Q: The target is the lasso peptide biosynthesis PqqD family chaperone from Paenibacillus: MIAALTLDSCVRQGEEHLASDIEGEKVLLHTGTYAYYNLGDIGGDIWSRLEGAATVRQVVDALMIDYAVERPECERRVLDFLEQLREQGLIRVEA

The starting binder is a nanobody, numbered sequentially along its chain: QVQLVESGGSLVQPGGSLRLSCAASGRTFSINSMGWFRQAPGKEREFVAAIRWIGGSTNYADSAKGRFTLSRDNTKNTVYLQMNSLKPDDTAVYYCAASKSTLLNQFEEAYSYWGQGTQVTVSS

A model of the two together, with the target as the first chain:
Amino acid sequence: MIAALTLDSCVRQGEEHLASDIEGEKVLLHTGTYAYYNLGDIGGDIWSRLEGAATVRQVVDALMIDYAVERPECERRVLDFLEQLREQGLIRVEA
Amino acid sequence: QVQLVESGGSLVQPGGSLRLSCAASGRTFSINSMGWFRQAPGKEREFVAAIRWIGGSTNYADSAKGRFTLSRDNTKNTVYLQMNSLKPDDTAVYYCAASKSTLLNQFEEAYSYWGQGTQVTVSS
């Protein structure tokens, strides 16, 4: 059983990907599964912030600067997105 | 250009059911997910549900889980939102949205195409 991410979870990009920008949108290929992902604009912004390790809270803090969204809602949306990335093997949780 | 047309909004009693439809037309080859948002009077627009265009995986807001089911007709570029056990709090304009993203994002900023909305009213 894998514990759900929390605001204090520390995450970063996994190493099994190729990334490019197409028309301002981040596109990934998982090199192990060959699955293709278009992350979109805001998804690409979140992804880029994980080039180094970051806590979920840090990602939320950064997005609150750029997006007009209430903090509790931003937290839910970021956690949801990061869980999807983890399910796809695109990020990992660090200790 | 992609155009989204919602239909099926109506007045229903509490506990009732309603099915919304959203048909996509135009250059739909760039769409990888579609979803529904809603906006009640005086509130911010909120995520309801989204479905991946290929494979059909879904993401639901907590308020929708267990009551709403999102599905897709592969032959018609149409998604359906089946809403059961409707409550007065579900009263809102429901907007269909489409995204190039293959992940099912709850941020409305991830959606490039929007319909004009369909009114759902739950009242006794």
């Amino acid at each position: 059983m894998i514990a759900a991410l929390t605001l204090d979870s520390c995450v970063r990009q996994g190493e099994e990907h190729l990334a490019s920008d197409i028309e301002g949108e981040k596109v990934l290929l998982h090199t192990g599964t060959y699955a293709y992902y278009n992350l979109g604009d805001i998804g690409g912004d979140i992804w880029s912030r994980l080039e180094g390790a970051a806590t979920v809270r840090q990602v939320v803090d950064a997005l609150m600067i750029d997006y007009a969204v209430e903090r509790p809602e931003c937290e839910r949306r970021v956690l949801d997105f990061l869980e999807q990335l983890r399910e796809q093997g695109l990020i990992r949780v660090e200790a | 250009q992609v155009q989204l047309v919602e239909s099926g909004g109506s007045l229903v009693q509490p506990g009732g059911s309603l099915r919304l439809s959203c048909a996509a037309s135009g250059r739909t080859f760039s769409i990888n997910s579609m979803g529904w948002f809603r906006q009640a009077p005086g509130k911010e627009r909120e995520f309801v549900a989204a479905i991946r265009w290929i494979g059909g995986s879904t993401n639901y807001a907590d308020s929708a889980k267990g009551r709403f089911t999102l599905s897709r007709d592969n032959t018609k570029n149409t998604v359906y939102l089946q809403m059961n056990s409707l409550k007065p709090d579900d009263t809102a304009v429901y907007y269909c949205a489409a995204s190039k993203s293959t992940l099912l994002n709850q941020f409305e900023e991830a959606y490039s195409y929007w319909g004009q909305g369909t009114q759902v009213t739950v009242s006794s």

A: Every structure and outcome here is a computed prediction, not a laboratory measurement.

Q: The binder's Phe107, in CDR3, rests against target Ile42, Leu63, Cys74, Arg77 and Val78. Should I worry about tyrosine in its place?

A: Yes, binding is predicted to worsen. No reliable pose emerges, perhaps because this largely hydrophobic pocket has little room for an added hydroxyl.

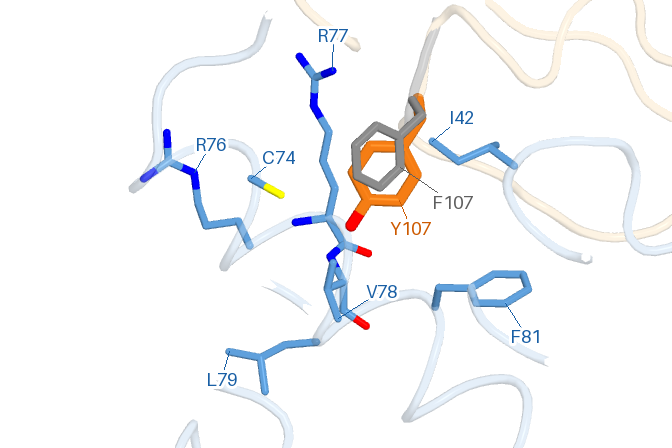
Tyrosine at binder position 107, overlaid on the earlier pose near target Ile42, Cys74 and Val78, with old side chain gray, new orange and target residues blue. The close-ups each come from a single predicted structure, whose polar contacts are dashed; the text counts only contacts that most of the models share.

Q: Next door, binder Gln106 lies against target Arg77 and Asp80. Suppose it becomes tryptophan?

A: Predicted binding weakens, and the binder's placement turns uncertain. A bulky ring may suit this charged helix face less well than a slim, polar amide.

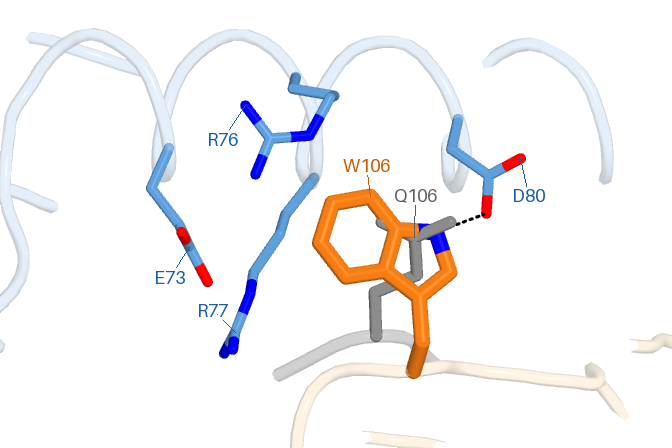
Tryptophan in place of binder Gln106, beside target Arg77 and Asp80.

Q: Could valine in place of CDR3's Asn105, which only grazes target Ile42, Gly43 and Phe81, boost affinity?

A: No, predicted binding drops, with no dependable pose. Such light contacts explain little, though asparagine may help shape the loop.

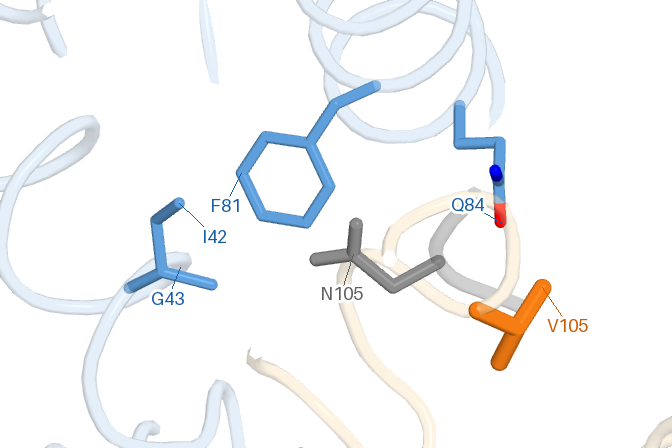
Valine at binder position 105, overlaid on the earlier pose near target Ile42, Gly43 and Phe81.

Q: The backbone of CDR3's Leu104 hydrogen-bonds to target Gln84. Is threonine there a risk?

A: No, predicted binding improves greatly, and this variant becomes the baseline. Threonine keeps the backbone bond and adds a side-chain bond to Gln84, plausibly steadying the loop. Binder Thr102 now meets target Tyr37, binder Leu103 reaches target Gln88, and framework Glu44 no longer sits near the target's like-charged Glu70.

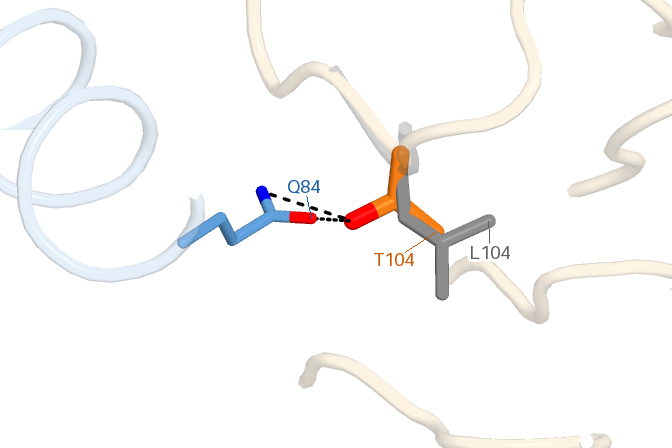
Threonine in place of binder Leu104, beside target Gln84.

Q: Besides touching target Tyr37, binder Thr102 hydrogen-bonds to the target's Asn38 backbone through both its backbone and its side chain. What would serine do?

A: It would probably weaken binding. The bonds survive but the Tyr37 contact goes, suggesting that threonine's methyl group is useful against this strand.

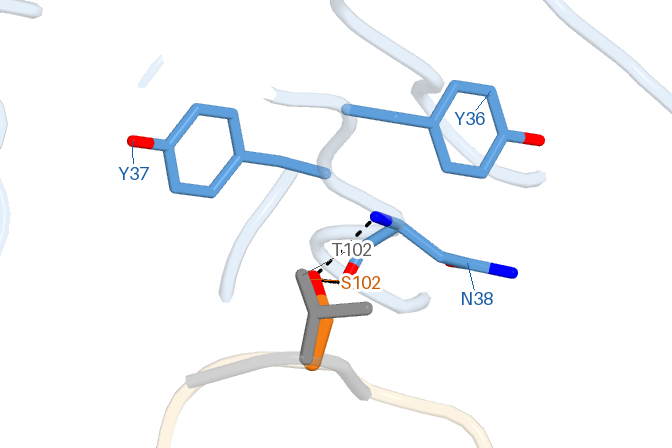
Serine in place of binder Thr102, beside target Tyr37 and Asn38.

Q: CDR3's Leu103 nestles among target Tyr37, Leu39, Phe81 and Gln88. Could isoleucine strengthen binding?

A: No, predicted binding falls. Isoleucine keeps the hydrophobic partners but touches target Gln84 instead of Gln88. Branching closer to the backbone probably fits this hollow less well.

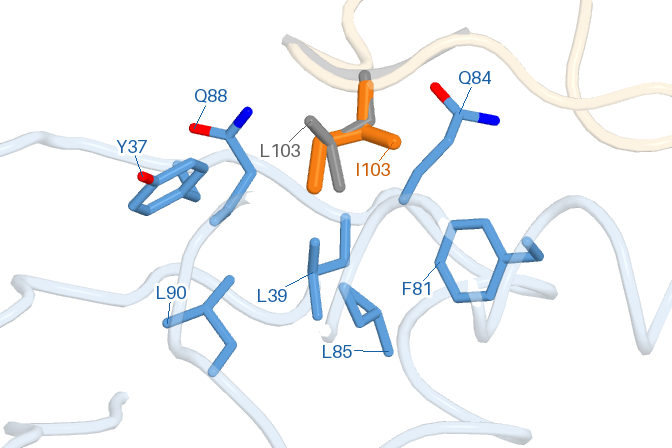
Isoleucine in place of binder Leu103, among target Tyr37, Leu39, Phe81 and Gln84.

Q: In the baseline, binder Ser101 hydrogen-bonds to the target's Asn38 backbone, and binder Phe107 contacts target Ile42, Arg77 and Val78. Should I worry about arginine in place of Ser101 with methionine in place of Phe107?

A: Yes, binding is predicted to worsen sharply, without a credible pose. Losing the small hydroxyl, the aromatic ring or both could be responsible.

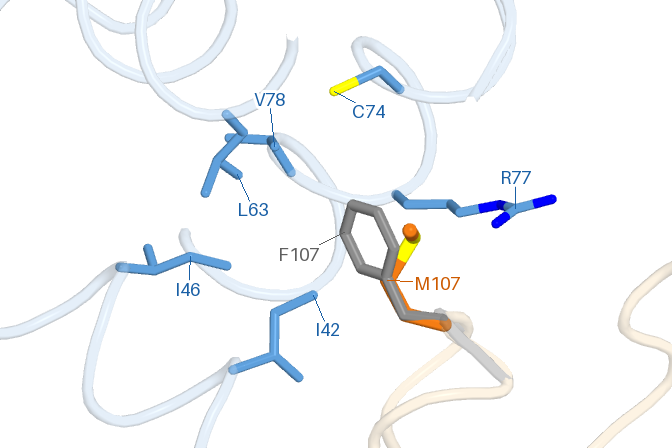
Methionine at binder position 107, overlaid on the earlier pose near target Ile42, Arg77 and Val78.

Q: Binder Asn105 brushes target Ile42, Gly43 and Phe81, and CDR3's Ala110 brushes that same Ile42. Suppose we put glutamate in place of Asn105 and serine in place of Ala110?

A: Binding would probably be much weaker, and the pose is unresolved. Added charge and polarity may be unwelcome beside this hydrophobic patch, but neither swap can be singled out.

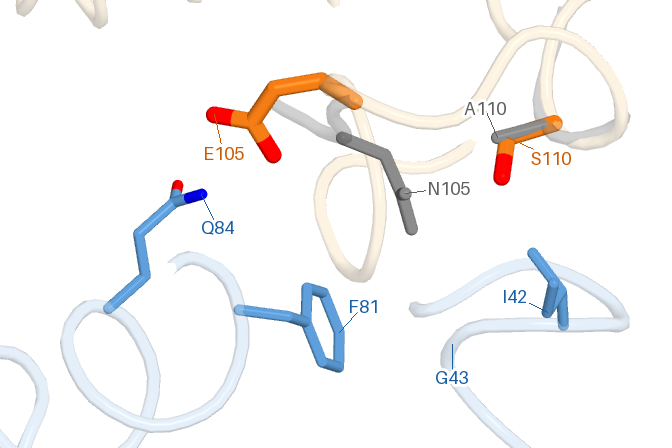
Glutamate at binder position 105 and serine at 110, overlaid on the earlier pose near target Ile42 and Phe81.

Q: CDR2's Asn59 hydrogen-bonds to target Asp80, while binder Thr102 holds target Tyr37 and Asn38. Could histidine at both binder positions help?

A: No, predicted binding falls steeply, and no clear pose forms. The rings might disturb either set of hydrogen bonds, so the cause remains ambiguous.

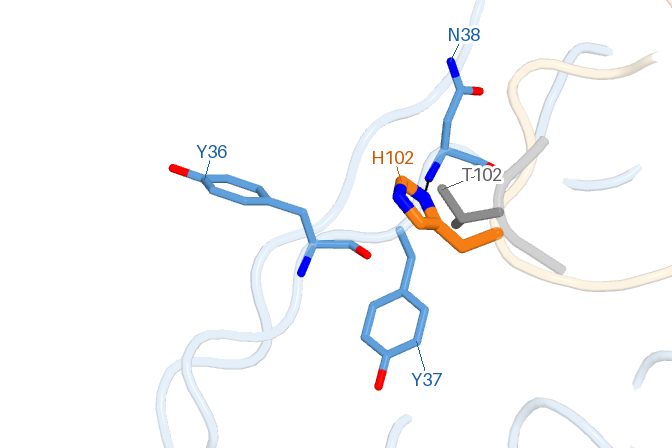
Histidine in place of binder Thr102, beside target Tyr36, Tyr37 and Asn38.

Q: Might histidine in place of binder Phe107, against target Ile42, Arg77 and Val78, damage binding?

A: Yes, a large loss is predicted, with no trustworthy placement. Histidine is aromatic, but probably too small and polar for the pocket.

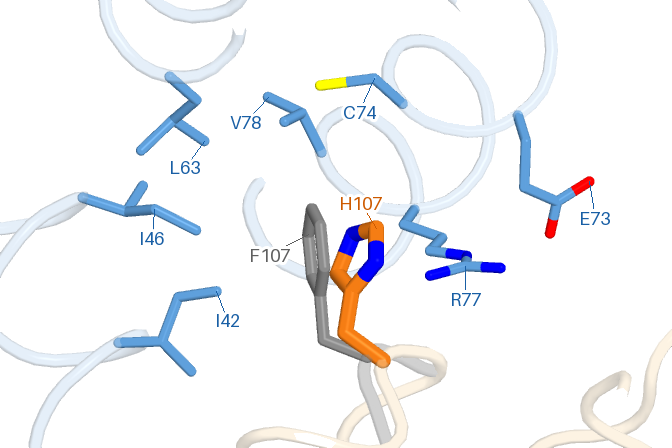
Histidine at binder position 107, overlaid on the earlier pose near target Ile42, Arg77 and Val78.

Q: What happens with lysine in place of binder Gln106, alongside target Arg77 and Asp80?

A: Predicted binding weakens greatly, and the pose becomes doubtful. Lysine could pair with the aspartate but also repel the arginine. Given the tryptophan result, a neutral side chain of modest size seems preferable.

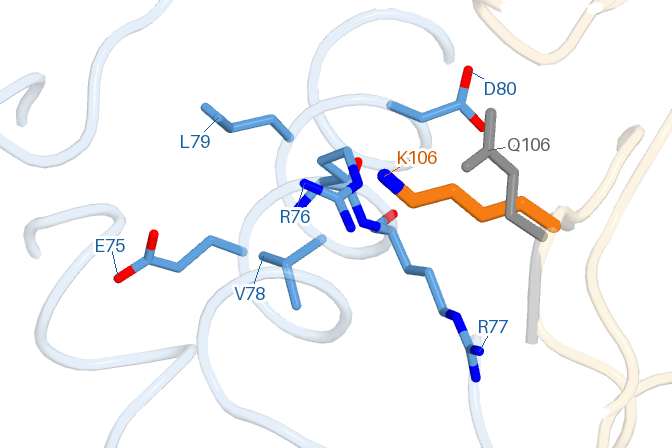
Lysine at binder position 106, overlaid on the earlier pose near target Arg77 and Asp80.

Q: Could proline in place of binder Leu103, amid target Tyr37, Leu39, Phe81 and Gln88, raise affinity?

A: No, modelled binding is far weaker, with no settled pose. Proline probably underfills the hollow and constrains the backbone between two hydrogen-bonding residues.

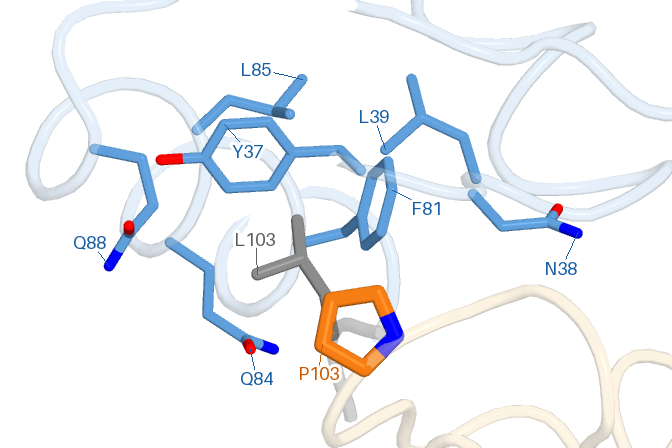
Proline at binder position 103, overlaid on the earlier pose near target Tyr37, Leu39 and Phe81.

Q: Should I be wary of valine in place of binder Thr102, the partner of target Tyr37 and Asn38?

A: Yes, a large drop is predicted, and the placement is unreliable. Valine has threonine's shape without its hydroxyl. Since serine costs less, the side-chain hydrogen bond seems to matter more than the methyl group.

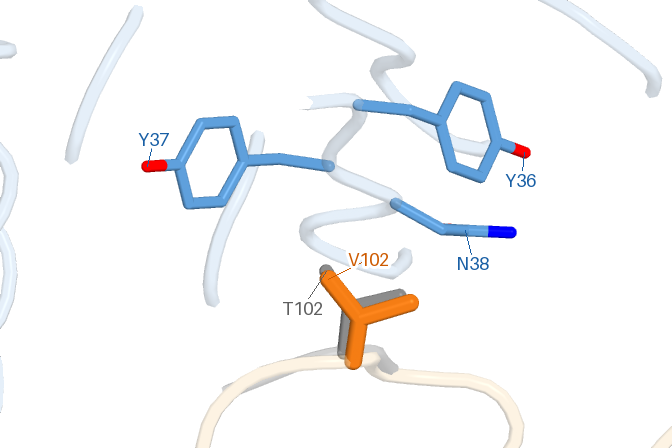
Valine at binder position 102, overlaid on the earlier pose near target Tyr37 and Asn38.

Q: Suppose we put tyrosine in place of binder Asn59, which hydrogen-bonds to target Asp80?

A: Binding would probably weaken a great deal. Tyrosine leans on the aspartate without bonding to it, and binder Leu103 loses touch with target Gln88. A ring appears to be a poor substitute for the compact amide.

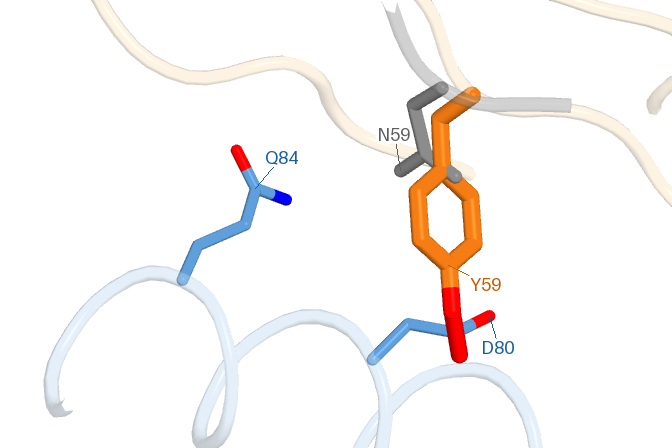
Tyrosine in place of binder Asn59, beside target Asp80 and Gln84.

Q: With Thr104 now in the binder, could tyrosine in place of its Phe107 improve the fit against target Ile42, Arg77 and Val78?

A: No, predicted binding falls far below the baseline, again without a firm pose. The pocket seems to disfavor the hydroxyl in both backgrounds.

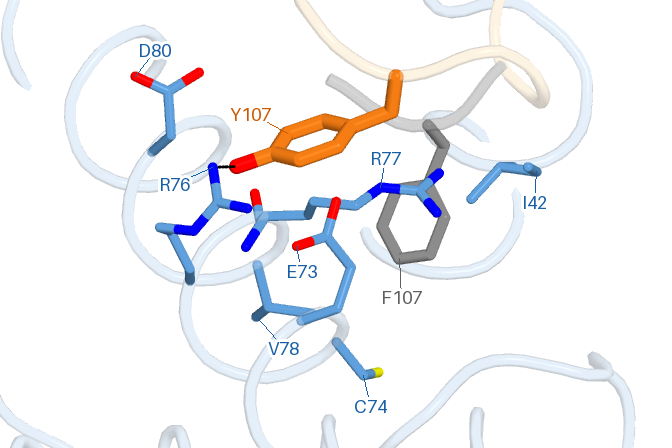
Tyrosine in place of binder Phe107, among target Ile42, Cys74, Arg77 and Val78.

Q: Is leucine in place of binder Phe107, facing those same target residues, cause for concern?

A: Yes, binding is predicted to be much worse, with no convincing pose. Hydrophobicity alone appears insufficient, and the pocket probably needs phenylalanine's broad, flat ring.

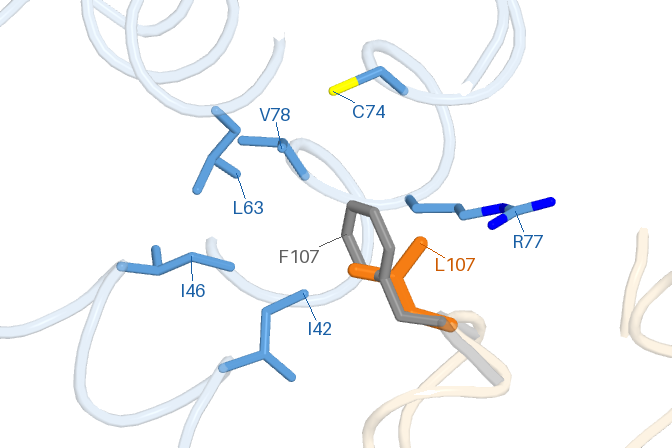
Leucine at binder position 107, overlaid on the earlier pose near target Ile42, Arg77 and Val78.

Q: CDR2's Trp53 has no consistent target contact, and CDR3's Lys100 only skims target Glu25 and Asn38 in the baseline. What about leucine in place of Trp53 with histidine in place of Lys100?

A: Predicted binding improves, and both swaps enter the baseline. Binder Leu53 also lacks a lasting contact, while binder His100 rests against target Glu25 and hydrogen-bonds to it. That is a plausible source of the gain, but neither swap is tested alone.

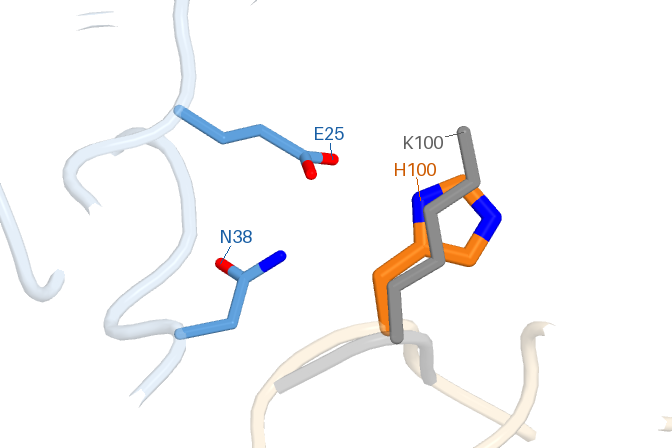
Histidine in place of binder Lys100, beside target Glu25 and Asn38.

Q: Which design is best overall?

A: The one carrying Leu53, His100 and Thr104. Its predicted binding is far better than the starting design's, with moderate confidence in the modelled interface.

Its sequence is: QVQLVESGGSLVQPGGSLRLSCAASGRTFSINSMGWFRQAPGKEREFVAAIRLIGGSTNYADSAKGRFTLSRDNTKNTVYLQMNSLKPDDTAVYYCAASHSTLTNQFEEAYSYWGQGTQVTVSS

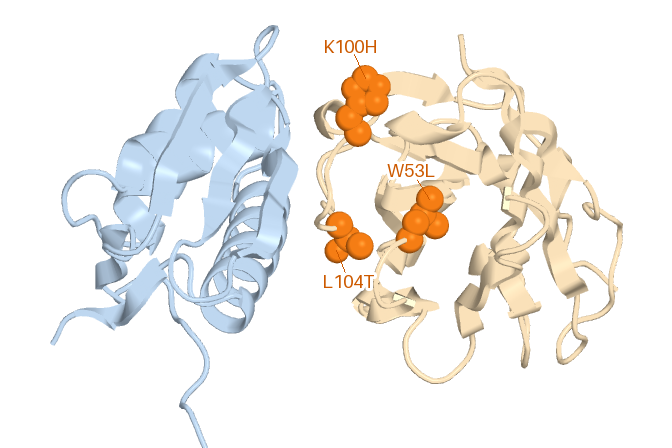
The final complex, with target pale blue, binder pale orange and side chains that differ from the start as orange spheres.

Q: What does this target want from a binder?

A: The predictions favor a CDR3 with two closely fitted hydrophobic anchors: Leu103 against target Tyr37 and Phe81, and Phe107 against target Ile42, Cys74, Arg77 and Val78.

Around them, they favor small hydrogen-bonding side chains. Binder Ser101 and Thr102 grip the target's Asn38 backbone, binder Thr104 bonds to target Gln84, and binder Asn59 to target Asp80. Neutral Gln106 suits the target's Arg77 and Asp80, and Asn105 is best kept despite its light contact. Binder His100 against target Glu25 looks useful, though its gain comes paired with Leu53. Binder Glu109 touches target Tyr67 but is untested.

The predictions argue against reshaping either anchor, removing the hydroxyl or methyl at binder position 102, placing a bulky ring at 59 or 106, or adding positive charge at 106.